Client: The target is a polyketide cyclase from Actinomycetes, with this sequence: MHTERHQTPATVDQVWAVIADGWSYPCWVVGASRMRAVSGDWPAPGARLHHSVGAWPALLDDDTEVVECEPGRRILLRAKARPFFGVAAVEITLEPQGGGTLISMREDASQGPGRFVPQAARQAAIARRNSETLTRLALIAEHATEPRRS

The starting minibinder is: MDLLEFIKELLAESDGNLTPTEFHNELKKQFPDSDITMTVILVFDPESGELIEEIIASLDGEDVVVEIDNETARLKSVKIKN

In silico complex, binder last:
């Protein structure tokens, strides 16, 4: 289990708007190297992102599903398709803090055979990915303007 | 209007303020009966010497590549096809 936290001056609403934008997922989630579909009413429970993880040419198809969603506050995701890691649970929570937001990201890859041996390399990669992910999420939220409307 | 021309006009009109979701939605509105595929991918940019994100938008086998601004997650420009 790994928890990363990041403070941003962006408001909770600004951060949530980025999370709720399903096609933007690869823009802030490091490791999501291809995104091909958003299905369902992202980020409602049951909605899915159909994407790949890894580095070309060693890509693995992945399917990220919303398990729980408390709009503007919390989303719980389940990512499936890692042969070494099985299913990963990812939880993002937003707490108002000092006029901005404290973003917390908890990742738990408790299913699957993912050992191993390079556990330190695996943990370092997860920590680096999640730290950069929250940094990108915050930066996008801080630069966000109202999305264009049709 | 073909995919490339539409994307160029859309980017010019947006002036750097178009998200990937808005882009996908505009493509679906313009080409509702077509098989739209988007891929966001990390590539090496020799001009900057850094890794950047790109969208590969595909419509009926025609691909257009669009660069994403890493700080805003907004679309910047069409990359020259080669």
């Amino acid at each position: 289990m790994h928890t990363e936290r990041h403070q941003t001056p962006a408001t909770v609403d600004q951060v949530w708007a980025v999370i709720a934008d399903g096609w933007s997922y690869p823009c802030w989630v490091v490791g999501a190297s291809r995104m091909r579909a958003v299905s369902g009413d992202w980020p409602a429970p049951g909605a899915r992102l159909h994407h790949s993880v890894g580095a070309w040419p060693a890509l693995l198809d992945d399917d990220t599903e919303v398990v729980e969603c408390e709009p503007g506050r919390r989303i719980l995701l389940r990512a499936k398709a890692r042969p070494f890691f099985g299913v990963a649970a990812v939880e993002i929570t937003l707490e108002p803090q000092g006029g901005g937001t404290l973003i917390s990201m908890r990742e738990d890859a408790s299913q699957g055979p993912g050992r191993f041996v390079p556990q330190a390399a695996r943990q370092a990669a997860i920590a680096r990915r999640n730290s950069e992910t929250l940094t990108r999420l915050a930066l996008i939220a801080e630069h966000a303007t109202e999305p264009r409307r049709s | 209007m073909d995919l490339l021309e539409f994307i160029k006009e859309l980017l010019a009109e947006s002036d750097g303020n178009l998200t990937p979701t808005e882009f996908h939605n505009e493509l679906k509105k313009q080409f509702p009966d077509s098989d739209i595929t988007m891929t966001v991918i990390l590539v090496f940019d020799p001009e900057s010497g850094e890794l950047i994100e790109e969208i590969i938008a595909s419509l009926d086998g025609e691909d257009v590549v669009v660069e994403i601004d890493n700080e805003t997650a907004r679309l910047k420009s069409v990359k020259i096809k080669n």

Consultant: All structures and effects here come from comparing computed predictions, and none is measured.

Client: With M38L in the binder, is binding to the target tightened or loosened?

Consultant: Loosened, by the look of the prediction. The binder's M38, in its first strand, rests against the target's W23, whereas the leucine mutant has no reliable placement on the target. Flexible methionine may fit that ring in a way branched leucine cannot.

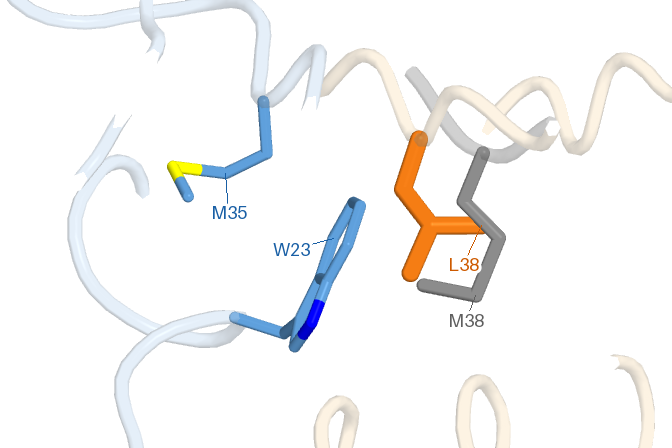
M38L beside target W23 and M35, with the old side chain gray, the new one orange and the target's residues blue. The close-ups each come from a single predicted structure, whose polar contacts are dashed; only those that persist from model to model count as bonds in the text.

Client: Briefly: R74Y and binding?

Consultant: It is predicted to impair it. The binder's loop residue R74 only grazes the target's A144 and T145, yet with tyrosine no convincing complex emerges. Such light contacts do not explain the loss.

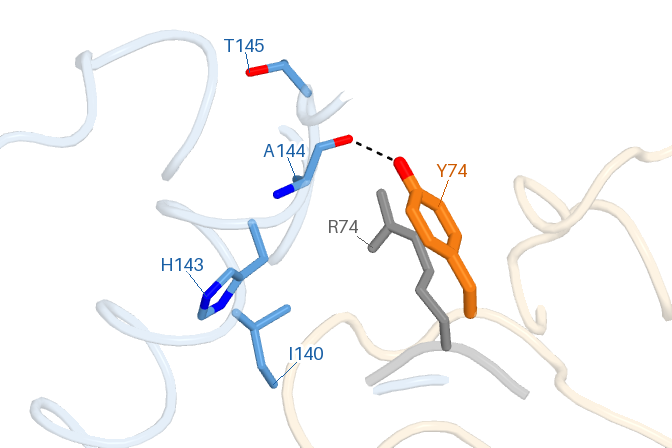
R74Y with target I140, H143, A144 and T145.

Client: Do T21K and A73W together make this a weaker binder?

Consultant: Yes, a weaker one, as modelled. The binder's T21, in its second helix, lies against the target's D21 and W23, hydrogen bonding to D21 and to the backbone of W23. Its loop residue A73 sits against the target's C27 and I140. The mutant cannot be placed with confidence. Both sites may be too snug for larger side chains, but either substitution could be responsible.

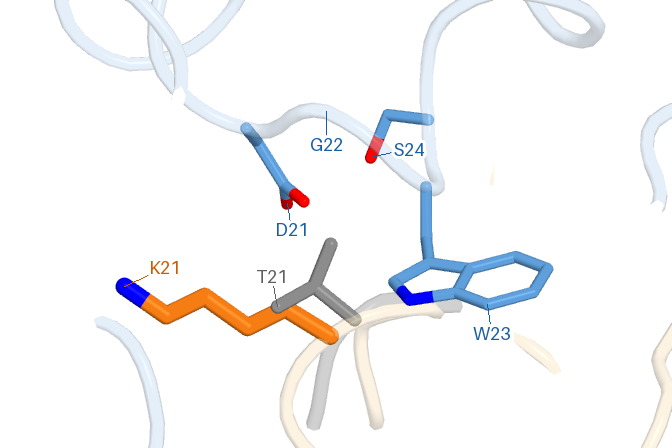
T21K laid onto the earlier design's pose, with target D21, G22, W23 and S24.

Client: Does E71G with A73G disrupt association with the target?

Consultant: Yes, association is predicted to be disrupted. The binder's E71 skims the target's L139, I140 and H143, while A73, in the same loop, meets the target's C27 and I140. With glycines, the binding arrangement becomes uncertain. They remove alanine's methyl group and probably slacken the loop, though their effects cannot be separated.

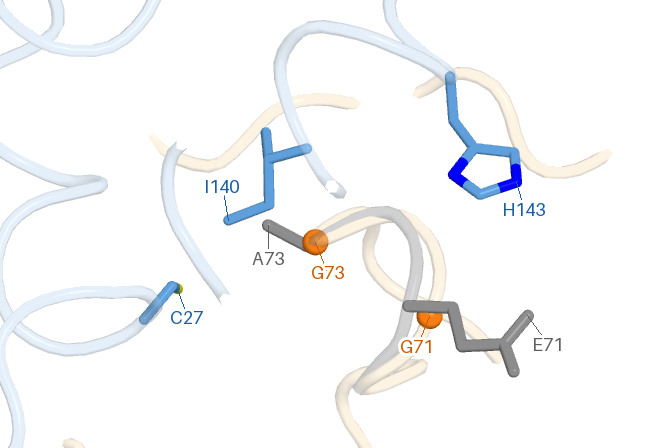
E71G and A73G laid onto the earlier design's pose, with target C27, I140 and H143.

Client: Tell me what M38R does to affinity for the target.

Consultant: It lowers the predicted affinity. Methionine's contact with the target's W23 gives way to a complex too uncertain to read. Arginine is long but charged, and leucine greasy but branched, so this site may want a side chain that is both slender and nonpolar.

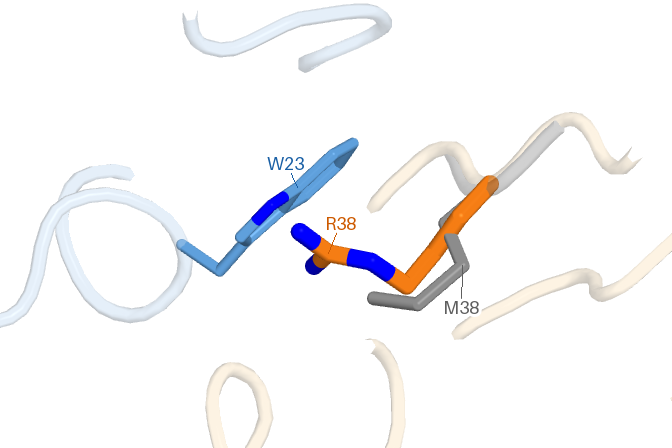
M38R laid onto the earlier design's pose, beside target W23.

Client: With T21I and I41Y, is binding tightened or loosened?

Consultant: Loosened, going by the prediction. Isoleucine lacks the hydroxyl that suits the binder's T21 to hydrogen bonding around the target's D21 and W23. The binder's I41, in the first strand, only brushes the target's S33 and R34. No dependable pose emerges for the mutant. Losing the hydroxyl would also fit the T21K result, but neither mutant isolates position 21.

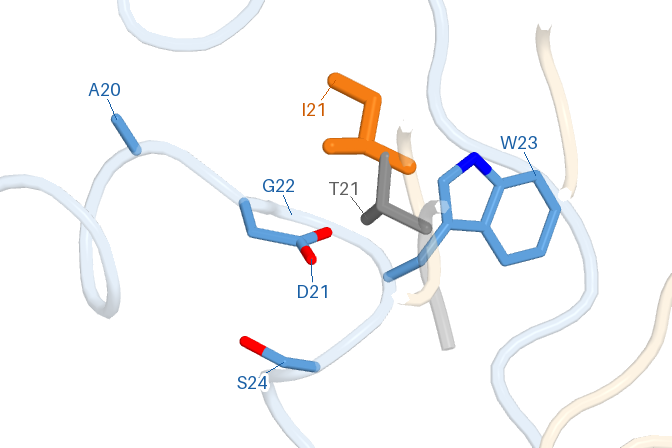
T21I with target A20, D21, G22, W23 and S24.

Client: Briefly: R74H and binding?

Consultant: It impairs predicted binding. As with tyrosine, replacing an arginine that hardly reaches the target's A144 and T145 leaves the binder without a clear docking position. Arginine's charge or flexibility may matter, but the contacts do not show how.

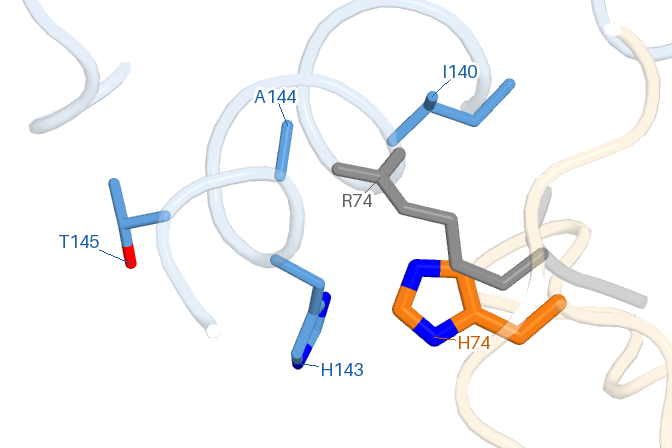
R74H with target I140, H143, A144 and T145.

Client: I wonder whether E53Q makes this a weaker binder.

Consultant: Not weaker; it is predicted to be stronger, in fact. The binder's E53, in the second strand, makes only glancing contact with the target's C27. Glutamine settles against the target's P26 and C27 and hydrogen bonds to the backbone of P26. Its neutral amide can donate a hydrogen bond to a backbone carbonyl, which a carboxylate cannot, and that plausibly explains the gain. This mutant becomes the current lead.

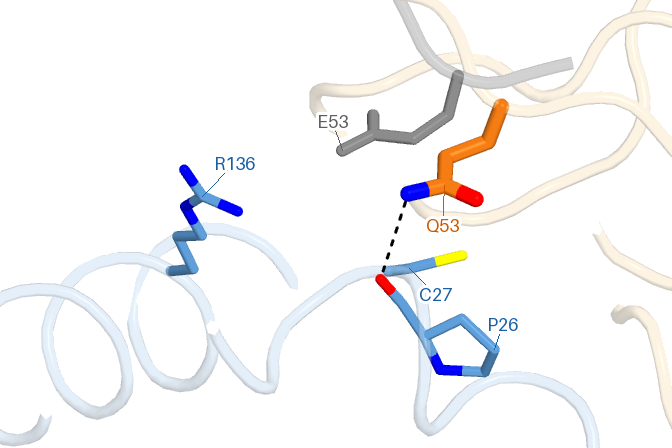
E53Q with target P26, C27 and R136.

Client: Does adding M38I and E71T to the current lead disrupt association?

Consultant: Yes, the modelled association is disrupted. In the current lead, M38 leans on the target's W23, and the backbone of E71 hydrogen bonds to the target's H143. The mutant has no trustworthy pose. That agrees with the earlier preference for methionine at 38, although E71T may contribute.

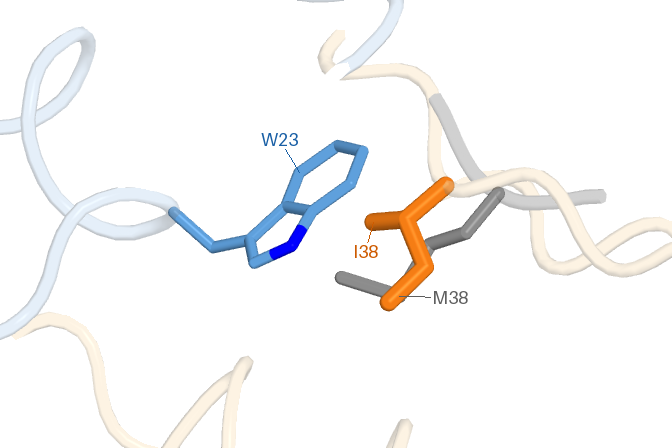
M38I laid onto the earlier design's pose, beside target W23.

Client: Tell me what D15G does to affinity.

Consultant: It leaves the predicted affinity about the same. Neither aspartate nor glycine at this binder loop position makes a lasting contact with the target, which probably explains the indifference. The current lead keeps D15.

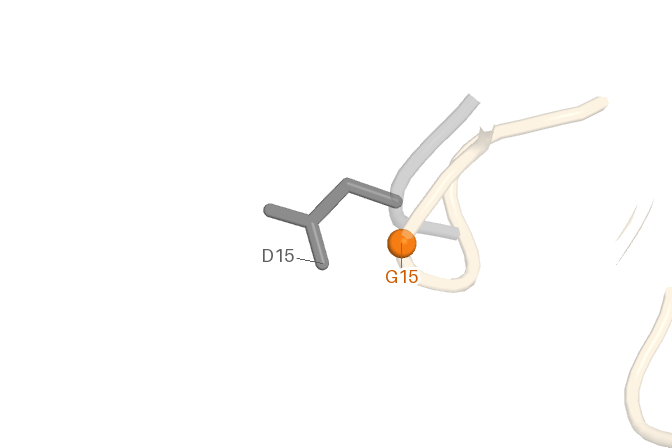
D15G, with no target residue close enough to be drawn.

Client: Does Q53R turn this into a better or a worse binder?

Consultant: A worse binder, according to the prediction. Arginine still touches the target's C27, but glutamine's packing and hydrogen bond with the target's P26 are gone, and the binder shifts. Since glutamine outdoes both glutamate and arginine, a neutral amide seems to suit this spot better than either charge.

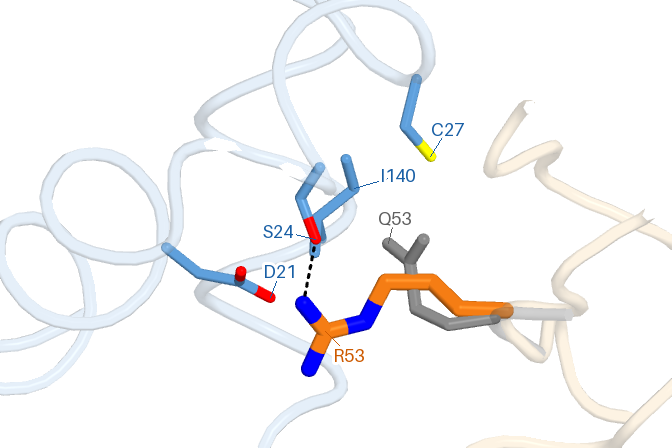
Q53R, with the old binder laid onto the new pose, near target D21, S24, C27 and I140.

Client: With I41W, is binding tightened or loosened?

Consultant: Seemingly neither, as computed. In the current lead, I41 lies against the target's R34, and tryptophan does likewise. The binder's V40 gains contact with the target's M35, while its T39 loses contact with the target's R34, so the changes may cancel. There appears to be room for a large ring but no reward, and the substitution is not kept.

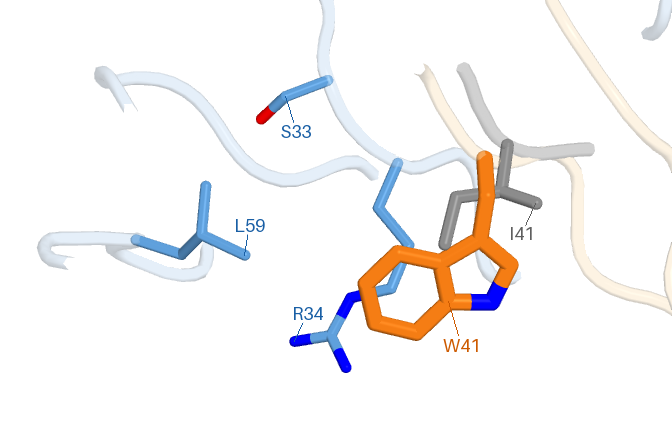
I41W with target S33, R34 and L59.

Client: Do V40E and I68R together disrupt association?

Consultant: Yes, the predicted disruption is severe. The binder's V40, in the first strand, nestles against the target's W23 and P26 and pairs backbone to backbone with the target's M35. The binder's I68, in the third strand, touches the target's C27. The mutant yields no credible complex. Burying charges against these largely nonpolar surfaces is probably costly, though each substitution's share is unknown.

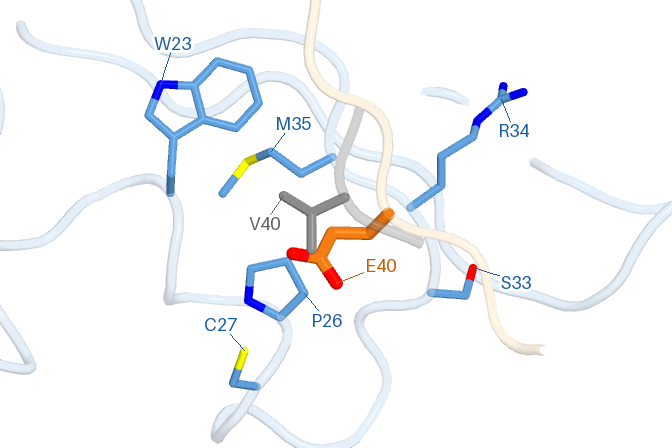
V40E laid onto the earlier design's pose, with target W23, P26, C27, S33, R34 and M35.

Client: Tell me what L11F with I41M does to affinity.

Consultant: It raises the predicted affinity greatly. Position 11, in the binder's first helix, has no persistent target contact before or after, and M41 lies against the target's R34 as isoleucine does. The binder shifts, however. Its T39 gains a hydrogen bond to the target's R34 and packing against R36, and its L42 meets the target's C27. In exchange, it gives up L42's backbone pairing with target S33, Q53's hydrogen bond to target P26, and I68's contact with target C27.

Flexible methionine may let the strand settle differently, or phenylalanine may adjust the binder's own packing, so neither can take the credit alone. Both join E53Q in the current lead.

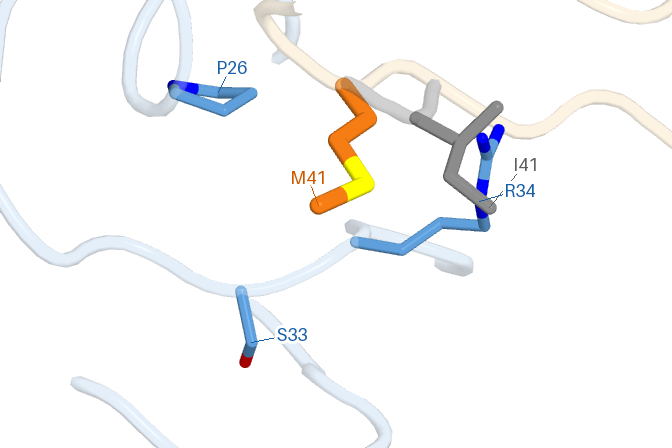
I41M with target P26, S33 and R34.

Client: Does E71K make a better or a worse binder?

Consultant: A worse one, as modelled. The backbone hydrogen bond to the target's H143 survives, and the binder's N70 even gains contact with the target's I140, so the contacts do not account for the decline. Lysine may be less welcome near a target segment carrying R136 and R148, but that is conjecture.

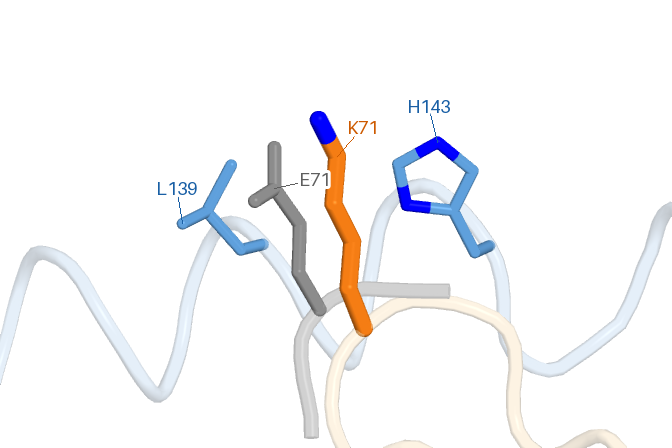
E71K with target L139 and H143.

Client: With T39E, is binding tightened or loosened?

Consultant: Loosened a great deal, by the look of the prediction. The binder's T39, in the first strand, hydrogen bonds to the target's R34 and fits against both R34 and R36. Glutamate still touches R34 and forms a salt bridge with it, but threonine's hydrogen bond and R36 contact disappear, as does the salt bridge from the binder's E54 to R34. The new acid seems to compete for an arginine that already has a partner.

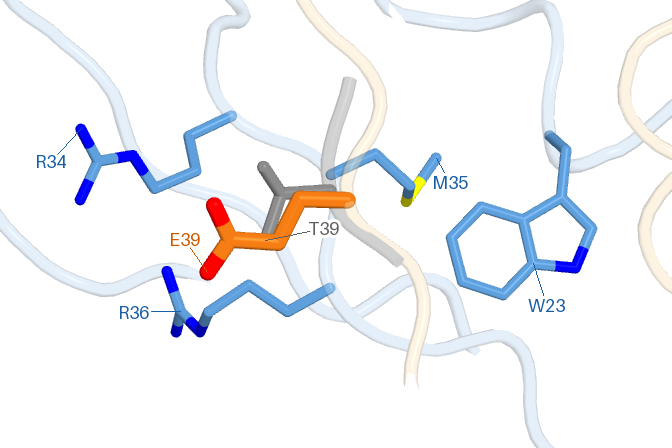
T39E with target W23, R34, M35 and R36.

Client: Briefly: P20F and binding?

Consultant: It improves predicted binding. The binder's P20, in the second helix, contacts the target's W23 and S24. Phenylalanine keeps those contacts, reaches the target's C27 and hydrogen bonds through its backbone to the target's D21. The binder loses hydrogen bonds from T19 to target D21 and from T21 to the backbone of target G22 and W23, but the ring's broader coverage apparently outweighs them. P20F is carried into the current lead.

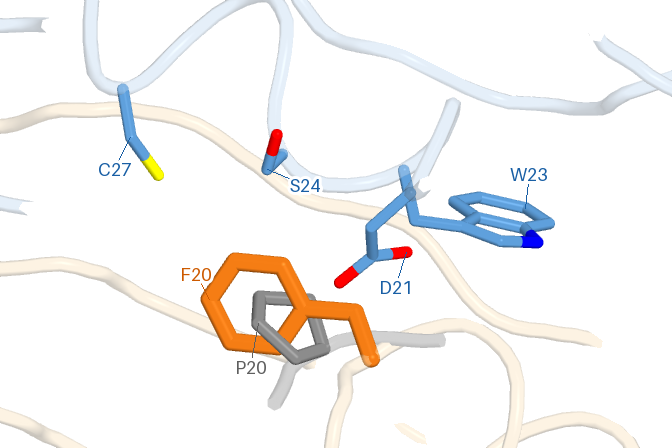
P20F with target D21, W23, S24 and C27.

Client: I wonder whether E54K makes this a weaker binder.

Consultant: Yes, it is expected to be weaker. The binder's E54, in the second strand, forms a salt bridge with the target's R34, whereas lysine finds no stable partner and probably repels that arginine. The binder moves, with T39 losing its hold on target R34 and F20 its reach to target C27. F20 now packs against target D21, and T21 regains its bonds to the backbone of target G22 and W23, but evidently this does not compensate.

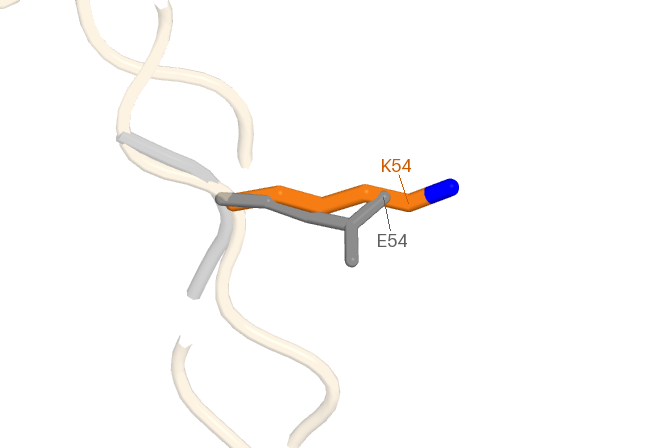
E54K, with the old binder laid onto the new pose and no target residue close enough to be drawn.

Client: Does L42V disrupt association with the target?

Consultant: Yes, and badly, in the prediction. Both leucine and valine at this first-strand position touch the target's C27, yet with valine the target's R34 loses its hydrogen bond from the binder's T39 and its salt bridge with the binder's E54. The shorter side chain may change how the strand sits, disturbing contacts some distance away. The current lead keeps L42.

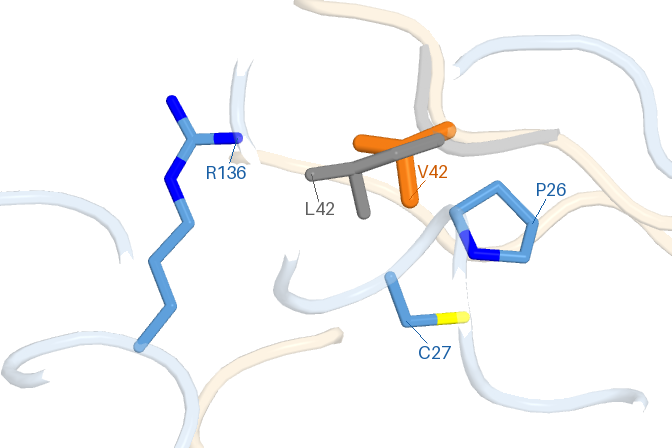
L42V with target P26, C27 and R136.

Client: Which design comes out best overall?

Consultant: The one carrying L11F, P20F, I41M and E53Q, which is predicted to bind far better than the starting design, in a confidently modelled complex. Its sequence is: MDLLEFIKELFAESDGNLTFTEFHNELKKQFPDSDITMTVMLVFDPESGELIQEIIASLDGEDVVVEIDNETARLKSVKIKN

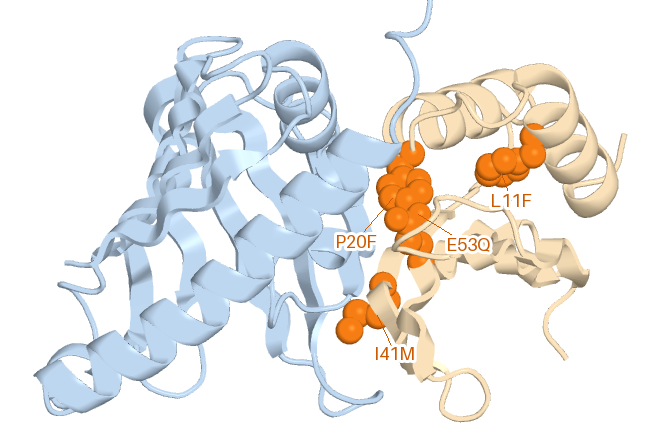
The whole final complex, with the target pale blue, the binder pale orange and the side chains that differ from the start as orange spheres.

Client: What does this target want from a binder?

Consultant: The predictions favor mostly nonpolar cover over the target's W23, P26 and C27. The binder's F20, H24, M38 and V40 gather around W23, V40 also meets P26, and F20, L42 and Q53 lie against C27. Single substitutions support an aromatic ring at 20, methionine at 38, leucine over valine at 42 and a neutral amide at 53.

They also favor a well-matched set of partners for the target's R34: a small hydrogen-bonding threonine at binder position 39, an acid at 54 and a hydrophobic side chain at 41, where methionine's benefit is seen only alongside F11. Hydrogen bonds complete the interface, from the binder's V40 backbone to target M35, from F20 and T21 to target D21, and from N17, N70 and E71 to target T145, C27 and H143, respectively.

The predictions disfavor lysine at binder positions 54 and 71, a competing acid at 39, and tyrosine or histidine in place of R74. On the less direct evidence of paired substitutions, they also discourage charges at 40 and 68, bulkier residues at 21 and 73, and glycines at 71 and 73. Above all, they favor judging a substitution across the whole interface, because one that keeps or gains a contact of its own can still undo the arrangement around the target's R34.